Editing a nanobody against an addiction module antitoxin

The target was an addiction module antitoxin from Gammaproteobacteria, possibly just one domain of the protein, and the binder was a nanobody of 116 residues. All structures and binding effects described here were computed, not measured.

Target sequence: MIVRYSDAFKRQLKRLSRRYRRIRSDVQPLLDQLCDGATPGDRIQVRGHVLYKVRVKNSDATRGKSGGYRIIYYLQTESERLLVAIYSKSDQGDIPHEILLEIIEQDD

Starting nanobody: EVKLVESGGGLVQPGGSLRLSCAASGSISSLNAIGWYRQTPGKQRDLVADIFLGFLTSYGDSVKGRFTISRDNTKNTVYLQMNSLKPEDTAVYYCYGQRTSTVDYWGQGTQVTVSS

Predicted structure:
């Protein structure tokens, strides 16, 4: 299984990593699952595309209760998974579907 | 399976430079992290530098500003450029790769000695 990363995801992960030191260990289990072919998370239908949203614990969050990362990914092919976006619910609300579509279209 | 082989170690004077290479026998693009640890006798291995997911670099506090990690995917190789070397940098340097939370790989190590 091949896991790829959008430009948006890379920028978001880099920004979050400056604030949250444990983000690498927090996201690693999801990366393991995707590499193994699992499709964790809730399905999101966005204009004919099926994406997945996964809640990932943020070990650095002082509250921890409603905090946490959200990771959006997309099954590009039978053997490829695209990580579309990552954000912390402590910092912002959900990403608009229009933005998710733009990220997918830019990473063909 | 990935096999990691280090090279470029040796003896260098304080203030000098060395470049370590780590050649991988398997694809380094399959690794979530690849980089360098170092160990002095009787101590645990310490992170020197690594690259996470191919783009996110991290450095140990004692080497920031002096060492630079890079990789060449076409040569399947990771490099550590070490500048302004100090006697405290003397150690065995190990190439390290992580594919999953529980699967990792270590090279055999290369000795770096900084001494006048």
């Amino acid at each position: 299984m091949i896991v790829r990363y959008s430009d948006a995801f890379k920028r978001q992960l880099k920004r979050l990593s400056r604030r949250y030191r444990r983000i690498r260990s927090d996201v690693q289990p999801l990366l393991d699952q995707l590499c193994d072919g699992a499709t964790p998370g809730d399905r999101i239908q966005v204009r004919g595309h099926v994406l997945y949203k996964v809640r990932v614990k943020n070990s650095d969050a002082t509250r921890g209760k409603s905090g946490g990362y959200r990771i959006i990914y997309y099954l590009q092919t039978e053997s490829e998974r695209l990580l579309v976006a990552i954000y912390s619910k402590s910092d912002q609300g959900d990403i608009p579907h229009e933005i998710l579509l733009e990220i997918i279209e830019q990473d063909d | 399976e990935v096999k990691l082989v280090e090279s470029g170690g040796g003896l260098v004077q304080p203030g000098g430079s060395l470049r370590l290479s780590c050649a991988a026998s398997g694809s380094i693009s399959s690794l979530n992290a690849i980089g360098w640890y170092r160990q002095t006798p009787g101590k645990q291995r310490d992170l020197v530098a690594d690259i996470f997911l191919g783009f996110l670099t991290s450095y140990g506090d004692s080497v920031k500003g002096r060492f630079t990690i890079s990789r060449d995917n076409t040569k399947n190789t990771v490099y550590l450029q070490m500048n302004s070397l100090k006697p405290e940098d003397t150690a065995v340097y190990y190439c390290y790769g992580q594919r999953t939370s529980t699967v990792d790989y270590w090279g055999q190590g290369t000795q770096v000695t900084v001494s006048s």

Residues are numbered sequentially along each chain, not by an antibody scheme. In the starting model, the binder's CDR2 loop made most of the contacts. Its Phe52 lay against the target's Arg24 and Val27, Leu53 against Tyr5 and Leu31, Phe55 against Lys10 and Leu13, and Leu56 against Lys14, Ser17 and Arg24. Its Asp50 formed a salt bridge with Arg24, to which Ser58 also made a hydrogen bond. In CDR1, Asn32 rested on the target's Gln28, and in CDR3, Ser101 hydrogen-bonded to the target's Asp32. Much of this target surface was helical.

All edits were made in the binder. Each mutant was built from and compared with the parent sequence, meaning the best design up to that point.

1. The complex of the target with the L53E+F55L mutant was predicted to be far looser than with the parent sequence. The mutant could not be placed reliably, so its contacts were unknown. The binder's Leu53 had lain against the target's Tyr5 and Leu31, and burying a glutamate there would mean stripping water from a charge. That was a plausible cause, although the smaller side chain at 55 could not be judged separately.

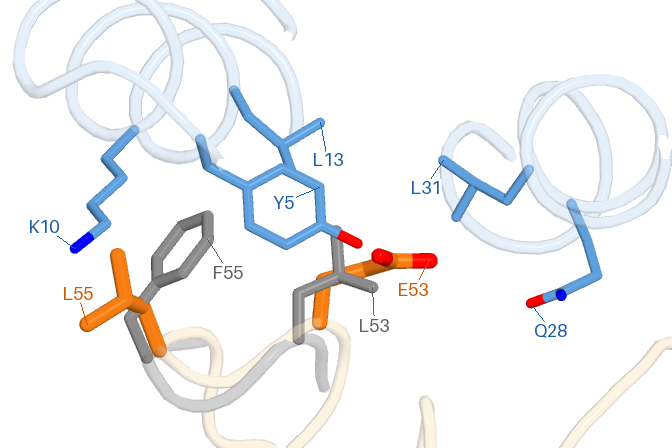
L53E+F55L, with the mutant laid onto the earlier design's pose, is shown with old side chains in gray, new ones in orange and the target's Tyr5, Lys10, Leu13, Gln28 and Leu31 in blue. Here and below, any dashes link polar atoms that lie close in one sampled model; the description keeps to bonds found in a majority of the models.

2. The A33Y+L56D change seemed to hurt predicted binding badly, and left no trustworthy pose. The binder's Ala33 had only grazed the target's Arg24, so a tyrosine may have lacked room. Aspartate at 56 might look suited to the target's Lys14 and Arg24, but those side chains have long hydrocarbon stems, which leucine can cover and a short acid cannot.

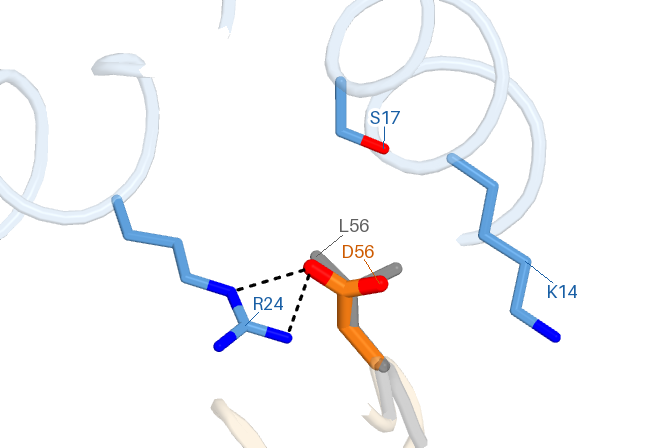
L56D is shown with the target's Lys14, Ser17 and Arg24.

3. Modelling said that F55Y+R99Y greatly weakened the interface. No dependable pose emerged. The first edit added a hydroxyl to the ring beside the target's Lys10 and Leu13, while the second replaced a flexible CDR3 arginine, in faint contact with the target's Gln28, with a rigid ring. Either could have fitted poorly.

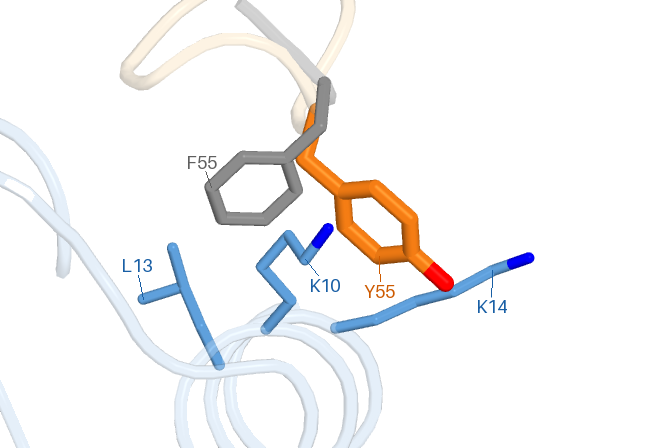
F55Y is shown with the target's Lys10, Leu13 and Lys14.

4. The R99N+T100N mutant was predicted to be a worse binder than the parent sequence, and its placement was uncertain. The binder's Arg99 had merely brushed the target's Gln28, and Thr100 had brushed Gln28 and Asp32. Such light contacts did not explain the loss, though a change in the shape or charge of CDR3 might have.

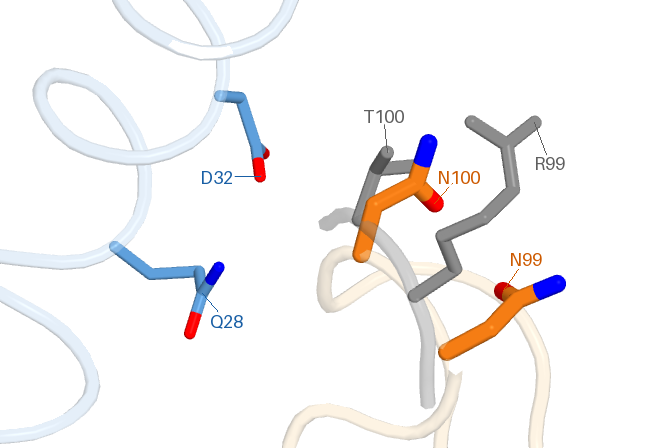
R99N+T100N is shown with the target's Gln28 and Asp32.

5. With L56S+T100H, the complex was expected to be much looser, and the binder found no convincing position. Serine at 56 would offer little of the nonpolar surface that leucine had laid against the target's Lys14, Ser17 and Arg24. Histidine at 100 also brought a ring to the edge of the target's Gln28 and Asp32, so the blame could not be assigned.

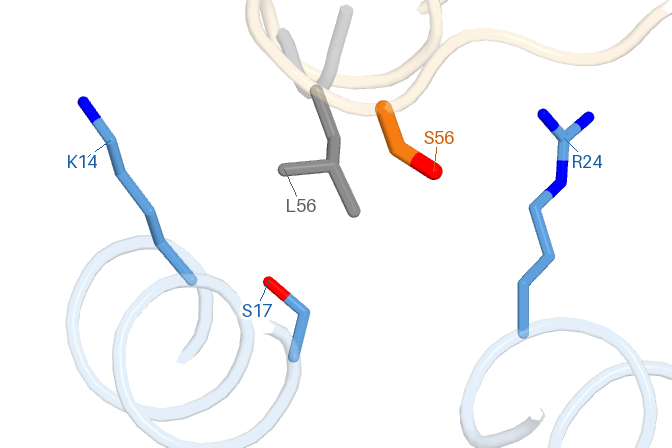
L56S is shown with the target's Lys14, Ser17 and Arg24.

6. The L53W+S58N change appeared to hurt in the predictions, with no reliable pose to inspect. Tryptophan kept position 53 hydrophobic but may have been too large for leucine's place against the target's Tyr5 and Leu31. Asparagine at 58 could still form hydrogen bonds, though with a different reach from the serine that had met the target's Arg24.

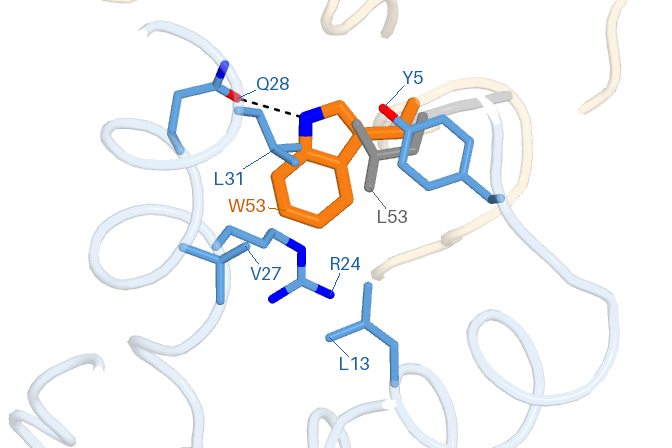
L53W is shown with the target's Tyr5, Leu13, Arg24, Val27, Gln28 and Leu31.

7. According to the model, L56F+S101G weakened the interface severely. The mutant's pose was unresolved. A flat ring may have fitted less well than leucine among the target's Lys14, Ser17 and Arg24. Glycine at 101, meanwhile, removed the hydroxyl that had bonded to the target's Asp32 and probably made CDR3 more flexible.

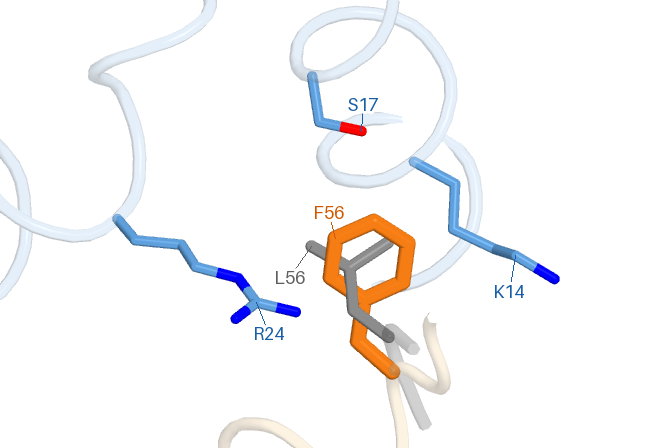
L56F is shown with the target's Lys14, Ser17 and Arg24.

8. The L53M+S101N mutant was computed to bind far worse than the parent sequence, and could not be positioned with confidence. Both edits looked mild. However, methionine lacks the branched shape that leucine had presented to the target's Tyr5 and Leu31, and asparagine may not have reproduced serine's bonding to the target's Asp32. Keeping each side chain's general character was apparently not enough.

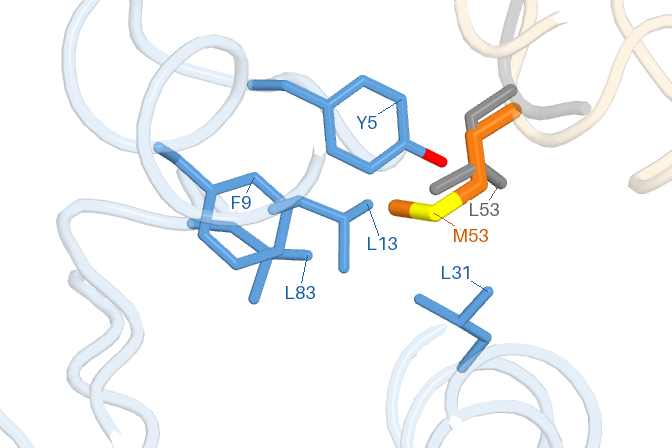
L53M is shown with the target's Tyr5, Phe9, Leu13, Leu31 and Leu83.

9. The complex bearing F52Q+T100L was predicted to be far looser, and its geometry remained unclear. The binder's Phe52 had lain against the target's Arg24 and Val27, a setting that suits an aromatic ring because it can meet both a cation and a hydrocarbon. Glutamine probably served less well, though the larger leucine at 100 may also have contributed.

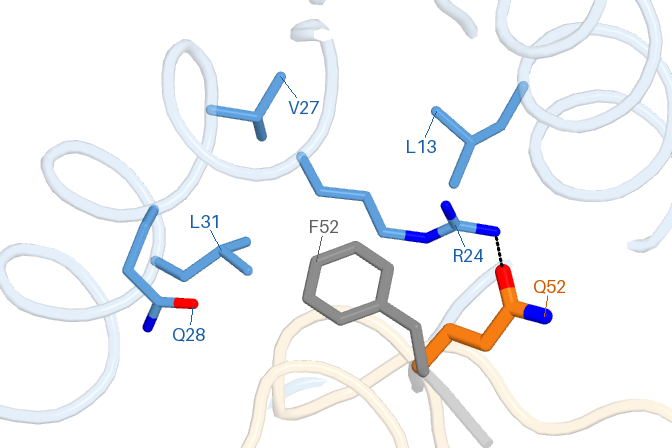
F52Q is shown with the target's Leu13, Arg24, Val27, Gln28 and Leu31.

10. The F52I+S58N change seemed to hurt modelled binding greatly, again without a credible pose. Isoleucine kept position 52 nonpolar but gave up the broad face that had met the target's Arg24 and Val27. Together with mutant 9, this suggested that the ring mattered, although the altered hydrogen-bonding group at 58 confounded the comparison.

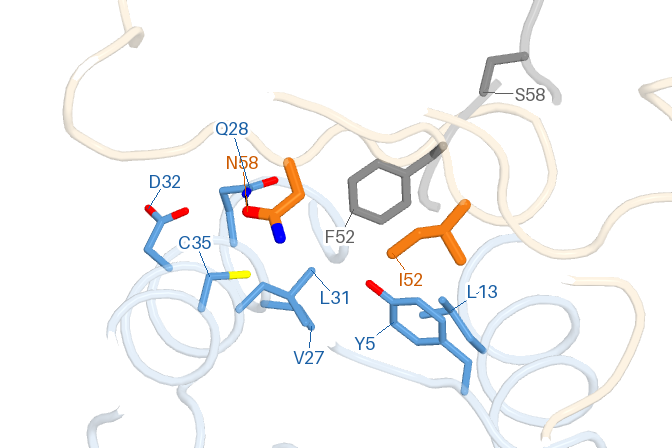
F52I+S58N is shown with the target's Tyr5, Leu13, Val27, Gln28, Leu31, Asp32 and Cys35.

11. Modelling said that F55V strengthened the interface, and this mutant became the parent sequence. Valine kept contact with the target's Lys10 but no longer reached Leu13. Elsewhere, the binder's Asn32 left the target's Gln28 and hydrogen-bonded to Tyr5, Phe52 gained contact with Leu31, and Thr100 settled against Cys35. The target's Arg24 lost its contact with Leu56 and its hydrogen bond with Ser58. Since this edit stood alone, it earned the credit, perhaps because a compact side chain let the whole binder seat differently. Leucine at 55 had also been smaller than phenylalanine, but had been tried only alongside L53E.

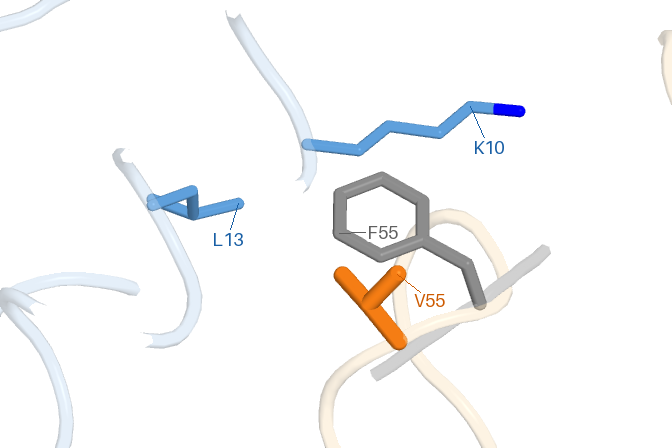
F55V is shown with the target's Lys10 and Leu13.

12. The S30R+A33V mutant was predicted to be a better binder than the parent sequence, and both edits were carried forward. In CDR1, Ser30 had made no lasting contact, whereas arginine reached Ile2 on a strand of the target, presumably using its long stem. Valine at 33 only skimmed the target's Arg24, as alanine had. The new contact made Arg30 a tempting explanation, but neither edit was tested alone.

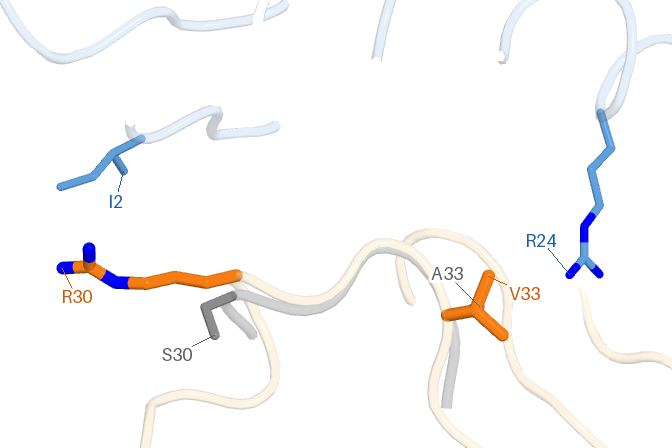
S30R+A33V is shown with the target's Ile2 and Arg24.

13. With R30K+L56W, the complex was expected to be far looser than with the parent sequence, and no pose could be trusted. Lysine kept the charge at 30 but might not have preserved the contact with the target's Ile2. The binder's Leu56 by then lay against the target's Leu13, Lys14 and Ser17, where tryptophan may have been too bulky. Acidic, small and aromatic replacements at 56 had all accompanied large predicted losses, though always with a second edit.

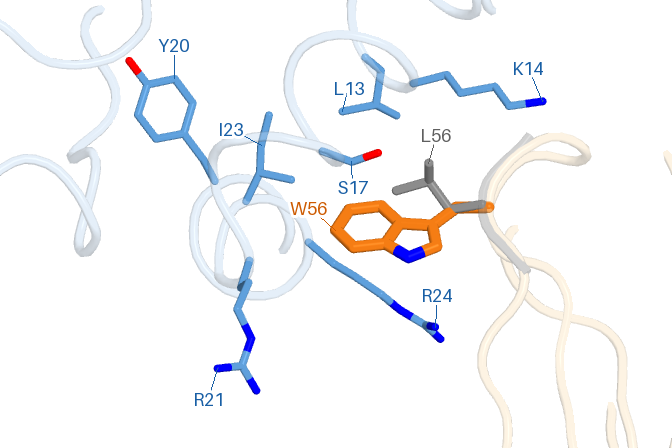
L56W is shown with the target's Leu13, Lys14, Ser17, Tyr20, Arg21, Ile23 and Arg24.

14. The S101R+D104E change seemed to help predicted binding, and both edits joined the parent sequence. Arginine at 101 kept the backbone hydrogen bond to the target's Asp32, replaced serine's side-chain bond with a salt bridge, and lay along the target's Gln28 and Pro29. It thus offered reach and a complementary charge that glycine and asparagine had lacked. The target's Gln28 also gained contact with the binder's Phe52 and a hydrogen bond from Gln98. Position 104 had no steady target contact before or after, so Arg101 was the likelier contributor, although it was not isolated.

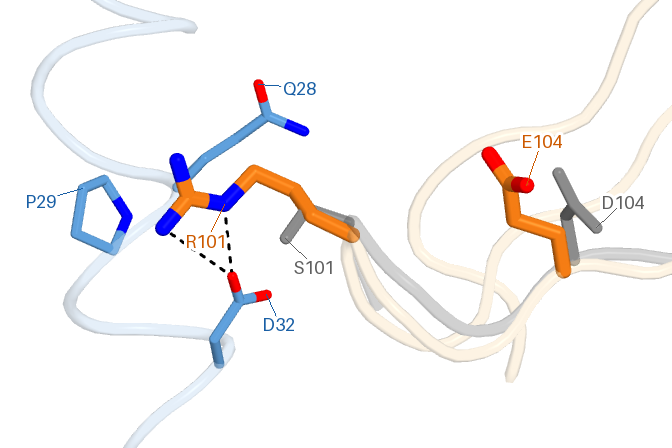
S101R+D104E is shown with the target's Gln28, Pro29 and Asp32.

15. According to the model, T100Q weakened the interface, so it was not kept. Threonine had fitted against the target's Asp32 and Cys35, whereas glutamine only grazed Met1 and Ile2. The binder's Val55 picked up contact with the target's Lys14, but Arg30 lost Ile2, Phe52 lost Gln28 and Leu53 lost Leu31. A short, branched side chain seemed to suit position 100, in keeping with the earlier mutants carrying asparagine, histidine or leucine there.

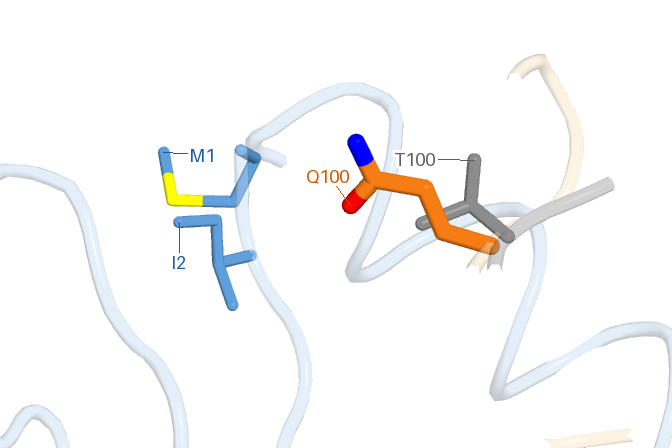
T100Q, with the old binder laid onto the new pose, is shown with the target's Met1 and Ile2.

16. The N32M+V55E mutant was computed to be a worse binder than the parent sequence, which was retained. Methionine at 32 lay against the target's Gln28 and Leu31 but gave up asparagine's hydrogen bond to Tyr5. Glutamate at 55 touched the target's Lys10, as valine had, without forming a salt bridge. The binder's Arg99 also lost a hydrogen bond it had by then formed with the backbone of the target's Cys35. The added nonpolar contact may not have repaid these losses, but the two edits could not be separated.

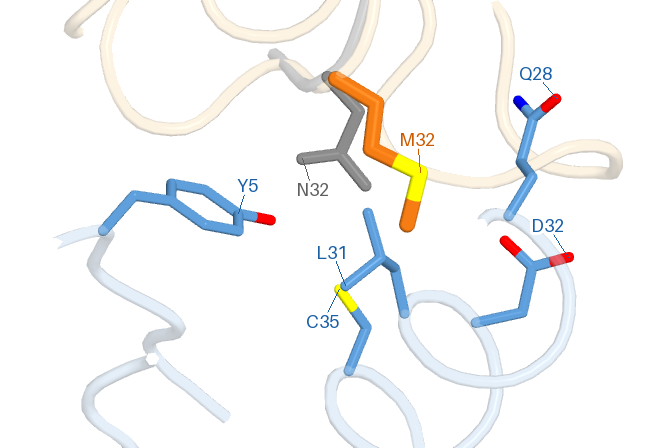
N32M is shown with the target's Tyr5, Gln28, Leu31, Asp32 and Cys35.

The best design overall was mutant 14, carrying S30R+A33V+F55V+S101R+D104E. It was predicted to bind far better than the starting nanobody, and its interface was modelled with confidence.

Final nanobody: EVKLVESGGGLVQPGGSLRLSCAASGSISRLNVIGWYRQTPGKQRDLVADIFLGVLTSYGDSVKGRFTISRDNTKNTVYLQMNSLKPEDTAVYYCYGQRTRTVEYWGQGTQVTVSS

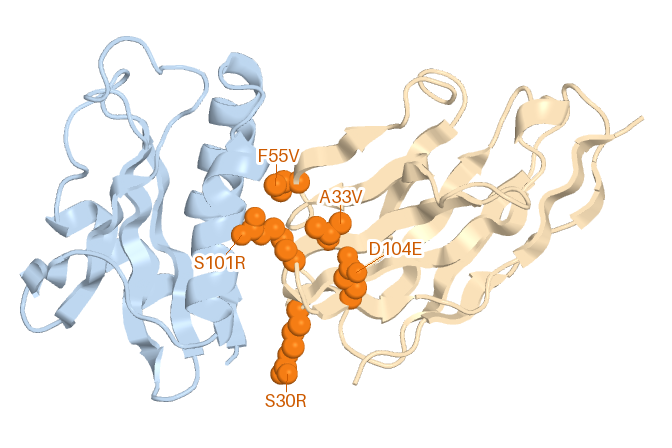
The whole final complex is shown with the target in pale blue, the binder in pale orange and the side chains that differ from the start as orange spheres.

For this target, the predictions favored a closely fitted hydrophobic CDR2. The binder's Phe52 lay against the target's Leu13, Arg24, Gln28 and Leu31, Leu53 against Tyr5 and Leu31, and Leu56 against Leu13, Lys14 and Ser17. A compact valine at 55 beside the target's Lys10 was preferred to phenylalanine. Asp50 supplied the negative charge for the target's Arg24, though it was never varied.

Around that core, the favored design used long and polar side chains. In CDR1, Arg30 reached the target's Ile2 and Asn32 hydrogen-bonded to Tyr5. In CDR3, Gln98 bonded to the target's Gln28, Arg99 bonded to the backbone of Met1 and Cys35, a short Thr100 fitted against Asp32 and Cys35, and Arg101 paired with Asp32.

The predictions argued against lengthening Thr100 to glutamine. More tentatively, because those edits came in pairs, they also argued against removing the ring at 52, replacing either leucine at 53 or 56, trading away the hydrogen bond at 32, or putting acids at 55 and 56 simply because the target had lysines nearby.